Interviewer: The target is a DUF3253 domain-containing protein from Lecanoromycetidae: MAREATIHREILITHLDRLLSARAYPKTICPSEVPRALTVTELKTLGVSDWRDLMPEVREMIWDLRQRGQVDILQKGSLVPDDVDLTDIKGPIRARKIPC

The starting minibinder is: QHKSEKEKIVGKLRYIYHRLKRLRREYRAQPSAEIKEEIKKKIARAKKLLKELKGYSNFTGEEKQIIKAMKKLIKELQ

Structure prediction before any mutation:
Amino acid sequence: MAREATIHREILITHLDRLLSARAYPKTICPSEVPRALTVTELKTLGVSDWRDLMPEVREMIWDLRQRGQVDILQKGSLVPDDVDLTDIKGPIRARKIPC
Amino acid sequence: QHKSEKEKIVGKLRYIYHRLKRLRREYRAQPSAEIKEEIKKKIARAKKLLKELKGYSNFTGEEKQIIKAMKKLIKELQ
Repeated sequence: MAREATIHREILITHLDRLLSARAYPKTICPSEVPRALTVTELKTLGVSDWRDLMPEVREMIWDLRQRGQVDILQKGSLVPDDVDLTDIKGPIRARKIPC
Repeated sequence: QHKSEKEKIVGKLRYIYHRLKRLRREYRAQPSAEIKEEIKKKIARAKKLLKELKGYSNFTGEEKQIIKAMKKLIKELQ
């Protein structure tokens, strides 16, 4: 369980970091781009039959980066308000890396 | 995953701390009334969260660090 979660996170965070870094500010990515970028080998390693099953983990990873000041999360072109919890967000989100 | 209420409050505090640091940097680079007002709003929200956290105990080292850092930042910005 802990080992599997660690492997999932390493594979996913590698793709997430690459996608965020490649998208020029202020452009955003869709969170689904992360699991959609998995290779066949990575899918087999993860034991996942459907990349969509990884979406809750990907959303949580992006949220953690927001809470640590590394990404912006937007809905309909606006930053998600300060006092929102992840579980309260309805509908699609977009993410972008905050420039250094 | 289920986070405790304490963890959710600390998460919001951590987020606002980073927002305040970003706003401070922006204000230093180009002062504006809009940025100053946004800083004021974020400080008010941070103070409310700090008050809520007084009802909790058993903070981790990281949680203690962010609480201390936020209090210091508010002092600086006021």

Designer: All structures and effects on binding here are computed, not measured.

Interviewer: The first trial is R22K+K42M. Binder Arg22 touches target Tyr25, Asp72 and Ile98, while binder Lys42 salt-bridges target Asp82. Should binding be worse?

Designer: Yes, far worse in the prediction, with no reliable placement on the target. Lysine may not reproduce arginine's hydrogen bonds, and methionine cannot form a salt bridge. Either could be responsible.

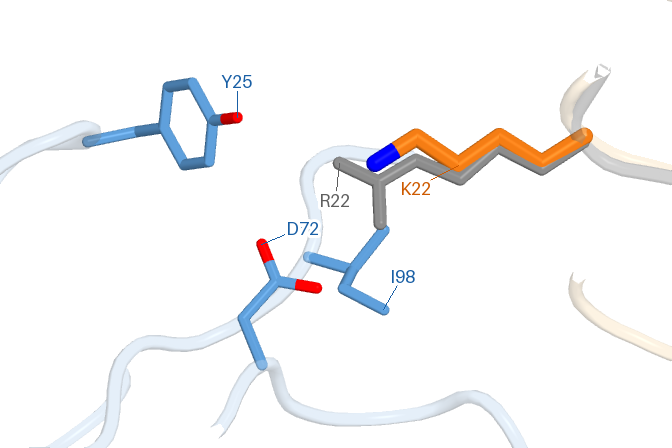
R22K laid onto the earlier pose near Tyr25, Asp72 and Ile98, with the old side chain gray, the new orange and target residues blue. Dashes in these pictures mark polar contacts in a single prediction; the text follows the consensus of the predictions, so the two can differ.

Interviewer: In K12R+Y15L, Lys12 contacts target Asp83 and Asp85, and Tyr15 rests against target Arg66, Gln67 and Asp82. Does this raise, lower or preserve binding?

Designer: It preserves predicted binding, so the parent sequence stays. Arginine keeps the Asp85 salt bridge and leucine touches all three of tyrosine's partners, which may explain the tolerance.

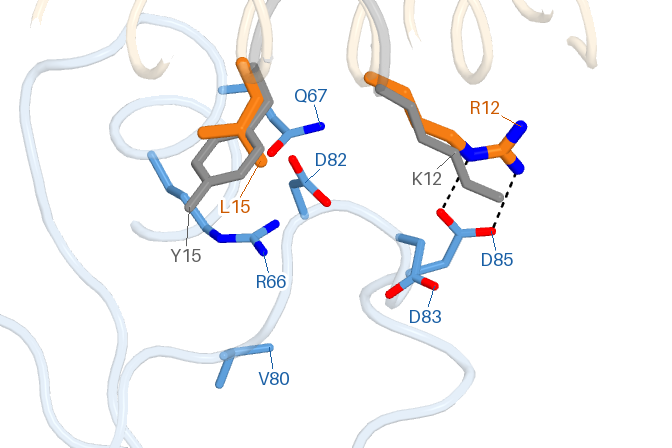
K12R+Y15L near target Arg66, Gln67, Asp82 and Asp85.

Interviewer: Y15M+R45Q changes that tyrosine and Arg45, which salt-bridges target Asp82. Is binding better?

Designer: No, it is predicted to be much worse, and the pose becomes uncertain. Flexible methionine may pack poorly, or losing the charge may hurt.

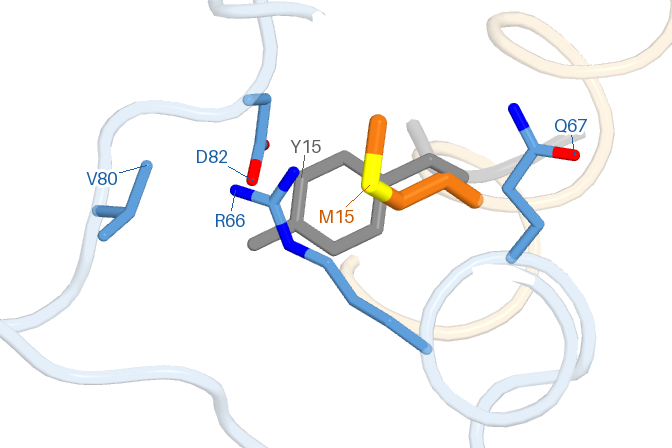
Y15M near target Arg66, Gln67 and Asp82.

Interviewer: With Y15S alone, at that same contact, how would the binder fare?

Designer: Likely far worse, with no dependable pose. Serine is presumably too small and polar to cover the surface that tyrosine and leucine reach.

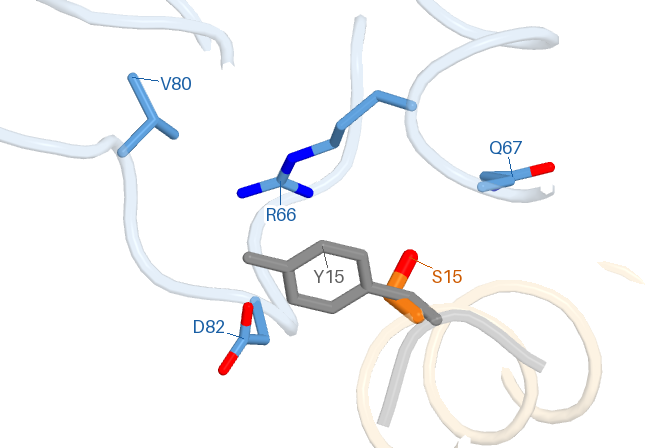
Y15S near target Arg66, Gln67 and Asp82.

Interviewer: In Q1H+K12R, Gln1 grazes target Glu60 and Lys12 salt-bridges target Asp85. Up, down or flat?

Designer: Up, in the prediction, and this becomes the parent sequence. His1 makes no lasting contact and Arg12 keeps the bridge, so the contacts don't explain the gain.

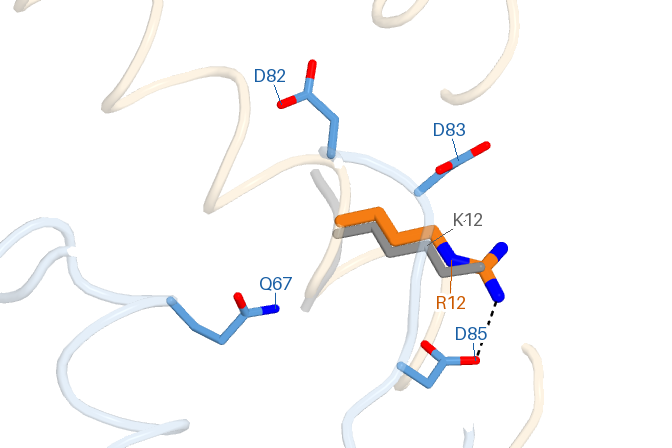
K12R near target Asp83 and Asp85.

Interviewer: R12V+I16V replaces that arginine and Ile16, which leans on target Asp82. Does affinity rise or fall?

Designer: It is expected to fall sharply. Val12 touches Asp83 but loses the Asp85 bridge, and Val16 hardly reaches Asp82. Both side chains may be too short for this acidic loop.

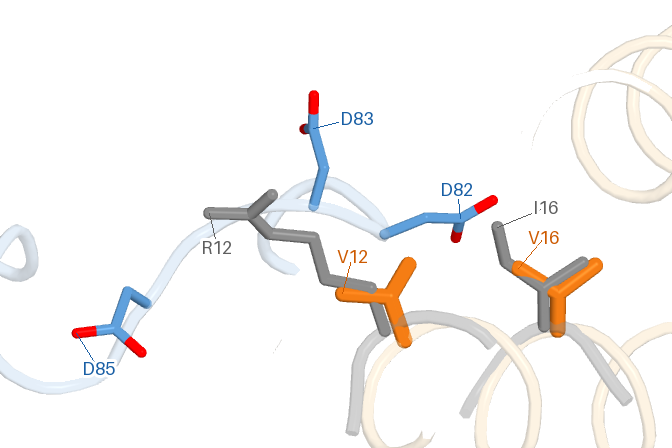
R12V+I16V near target Asp82, Asp83 and Asp85.

Interviewer: R22N+K42L replaces the residues bridging to target Asp72 and Asp82. Should it bind worse?

Designer: Yes, far worse by prediction, and no convincing pose emerges. Neither replacement can pair its charge with an aspartate, a plausible cause, though the two effects can't be separated.

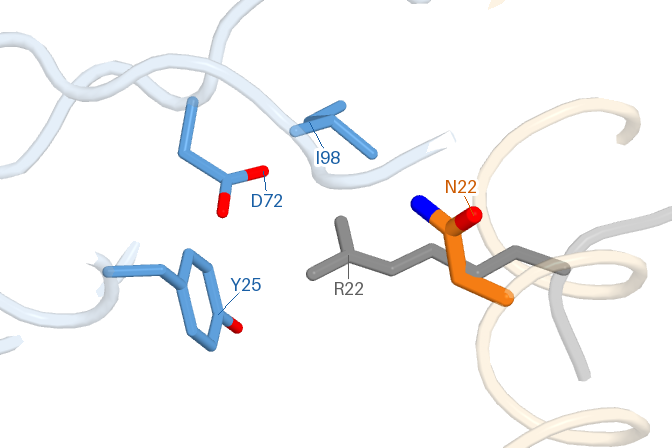
R22N near target Tyr25, Asp72 and Ile98.

Interviewer: Take G11R. The backbone of Gly11 hydrogen-bonds to target Gln67. What happens to binding?

Designer: Predicted binding drops steeply, although that bond survives and arginine adds a salt bridge to target Glu60. The contacts don't account for it; perhaps a large side chain crowds the first helix's approach.

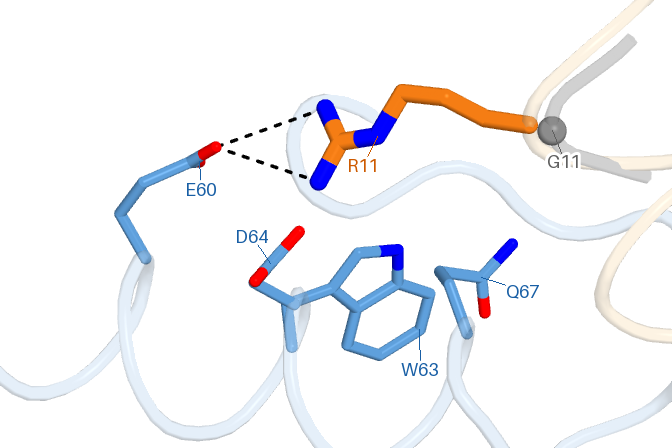
G11R near target Glu60, Trp63, Asp64 and Gln67.

Interviewer: In K3Y+R14N, Lys3 now only brushes target Asp64, and Arg14 lies against target Gln67. Better or not?

Designer: Better, as modelled, and both substitutions carry forward. Tyr3 hydrogen-bonds to target Glu60 and Asp64, Asn14 to the Gln67 backbone, and His1 gains a backbone bond with Glu60. These polar links probably help, though neither substitution can be credited alone.

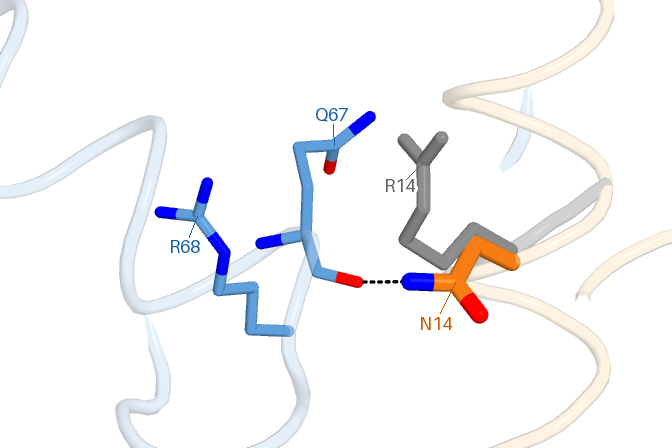
R14N near target Gln67 and Arg68.

Interviewer: Arg12 contacts target Asp83 and Asp85. How would R12D compare with the parent sequence?

Designer: Likely worse. Asp12 hydrogen-bonds to target Gln67 but puts a negative charge beside Asp85. Repulsion may shift the binder, since its Tyr3, His18 and Arg45 each lose a contact too.

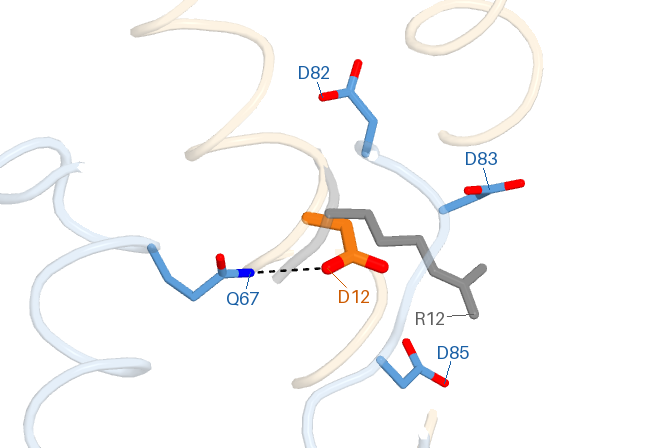
R12D near target Gln67, Asp83 and Asp85.

Interviewer: R12L+R45H replaces the arginines bridging to target Asp85 and Asp82. Which way does binding go?

Designer: A long way down, in the prediction. Leu12 lies against Asp82 and Asp83, His45 only skims Asp83, and binder Ile16 loses Asp82. The added packing apparently cannot make up for the lost bridges.

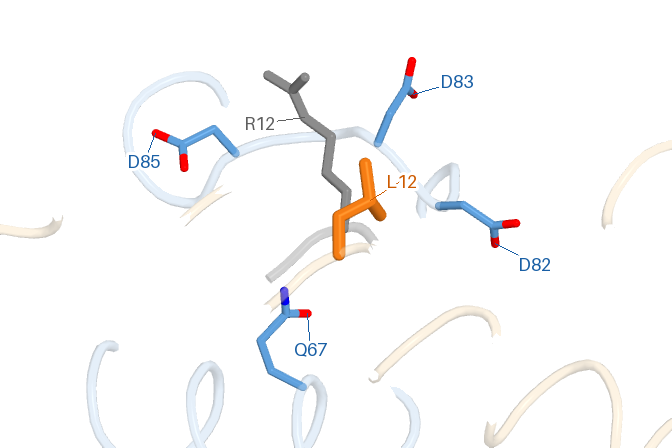
R12L near target Asp82, Asp83 and Asp85.

Interviewer: In Y3F+K8A, Tyr3 bonds to target Glu60 and Asp64, and Lys8 touches target Asp85. Is affinity gained or lost?

Designer: Likely lost. Phe3, lacking the hydroxyl, forms neither hydrogen bond, and Ala8 has no stable contact. Either loss could matter.

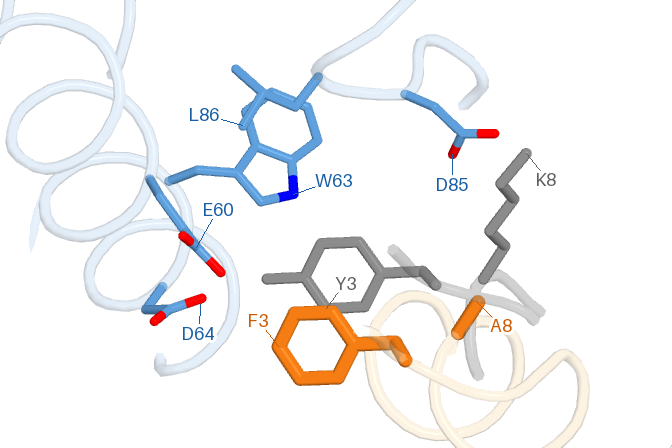
Y3F+K8A near target Glu60, Asp64 and Asp85.

Interviewer: K8N+E62M changes that lysine and the binder's Glu62, which grazes target Arg68. Should binding suffer?

Designer: Yes, heavily, according to the prediction. Asn8 still touches Asp85, while Met62 makes no steady contact. Such small changes explain little, though each removes a charge near an opposite one.

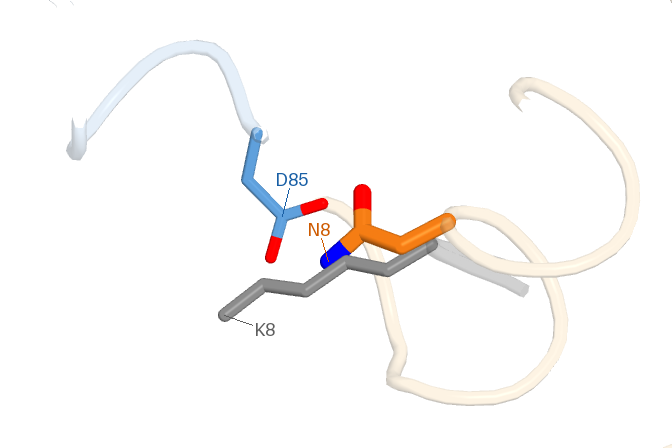
K8N near target Asp85.

Interviewer: K8E+Y15I alters the lysine beside target Asp85 and the tyrosine on target Arg66, Gln67 and Asp82. Is binding raised, lowered or preserved?

Designer: Greatly lowered in the model, with no trustworthy pose. Glutamate could repel Asp85, and isoleucine, branching close to the backbone, may not fit where leucine does.

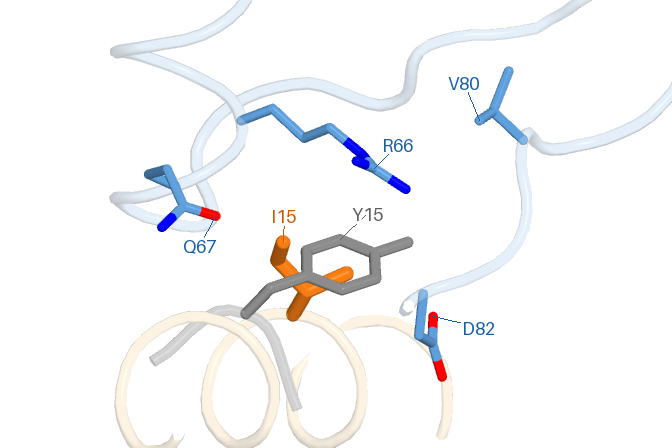
Y15I near target Arg66, Gln67 and Asp82.

Interviewer: Arg19 only just reaches target Leu79. Does R19K improve binding?

Designer: No, predicted binding is far worse. Lys19 brushes target Asp82 instead. The charge is unchanged, and such faint contacts leave the drop unexplained.

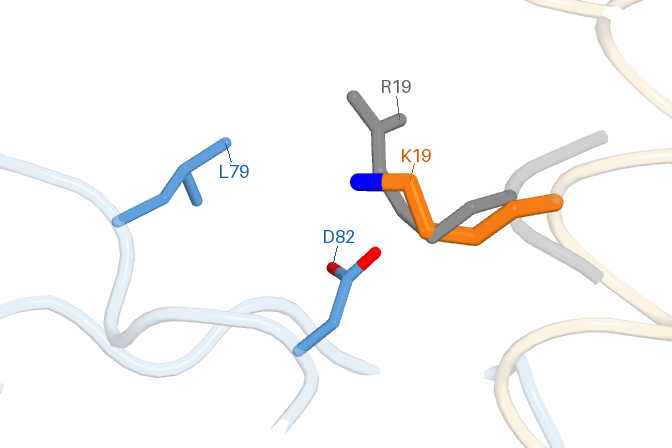
R19K near target Leu79 and Asp82.

Interviewer: In N14R+H18Y, Asn14 and His18 hydrogen-bond to the backbone of target Gln67 and Arg68, respectively. How would this variant fare?

Designer: Likely worse. Arg14 rests on Gln67 and Arg68, and Tyr18 on Arg68 and Gly69, but both hydrogen bonds vanish. This backbone seems to suit compact polar partners.

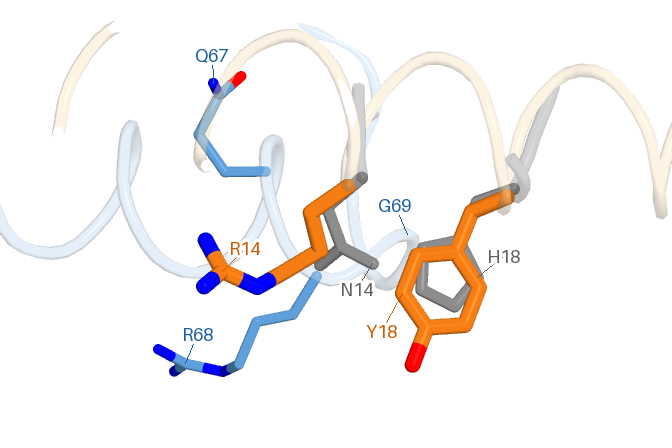
N14R+H18Y near target Gln67, Arg68 and Gly69.

Interviewer: Next is R45Y, where arginine lies against target Asp82 and salt-bridges it. Up, down or flat?

Designer: Up, as computed, making this the parent sequence. Tyr45 covers Asp82 and Asp83, and binder Lys42 also settles against Asp82. With lysine supplying the charge, a broad ring may be worth more than a second bridge.

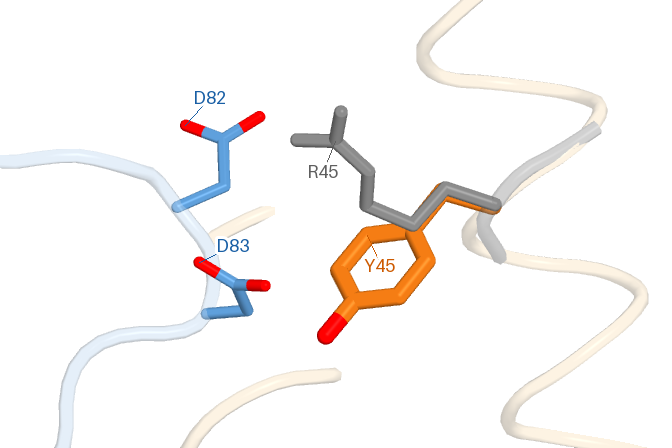
R45Y near target Asp82 and Asp83.

Interviewer: In H18Y+Y45R, His18 bonds to the target's Arg68 backbone, and Tyr45 covers target Asp82 and Asp83. Gain or loss?

Designer: A predicted loss of affinity. Tyr18 again lacks the hydrogen bond, and Arg45 restores its bridge but gives up the ring's packing. That reversal alone could explain the result.

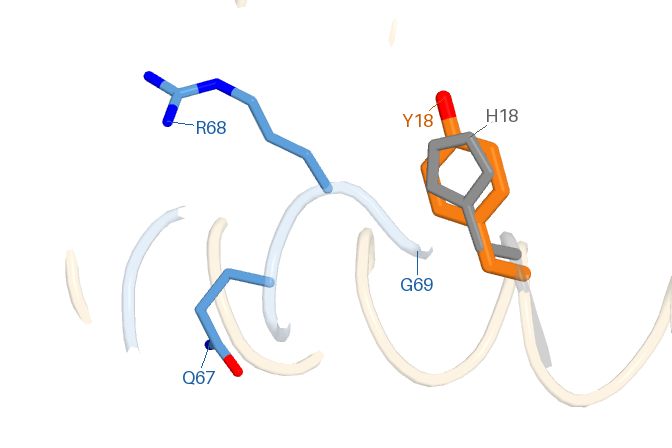
H18Y near target Gln67, Arg68 and Gly69.

Interviewer: Which design is best overall?

Designer: The one carrying Q1H+K3Y+K12R+R14N+R45Y, which has a confidently modelled interface and is predicted to bind far better than the start: HHYSEKEKIVGRLNYIYHRLKRLRREYRAQPSAEIKEEIKKKIAYAKKLLKELKGYSNFTGEEKQIIKAMKKLIKELQ

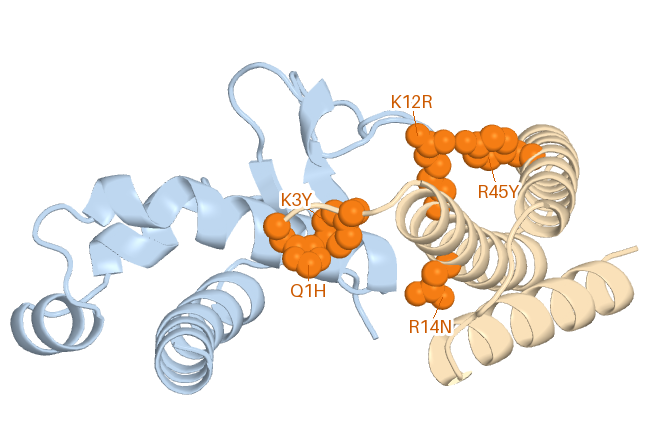
The final complex, with the target pale blue, the binder pale orange and changed side chains as orange spheres.

Interviewer: What does this target want from a binder?

Designer: Along the target's Arg66 to Gly69 stretch, the predictions favor glycine at binder position 11, a substantial packing residue at 15, and compact hydrogen-bonding residues such as Asn14 and His18. Tyrosine works at 15, and leucine is tolerated alongside Arg12.

Against the target's acidic loop of Asp82, Asp83 and Asp85, they favor Arg12 and Lys42 for charge, with Ile16 and Tyr45 for packing. Tyr3 offers a hydroxyl to target Glu60 and Asp64, while Arg22 reaches target Tyr25 and Asp72. Several of these preferences rest on paired substitutions and are less certain.

The predictions argue against aspartate at 12, serine at 15, arginine at 11 and lysine at 19. Neither adding a salt bridge nor conserving a charge guarantees that predicted binding will hold.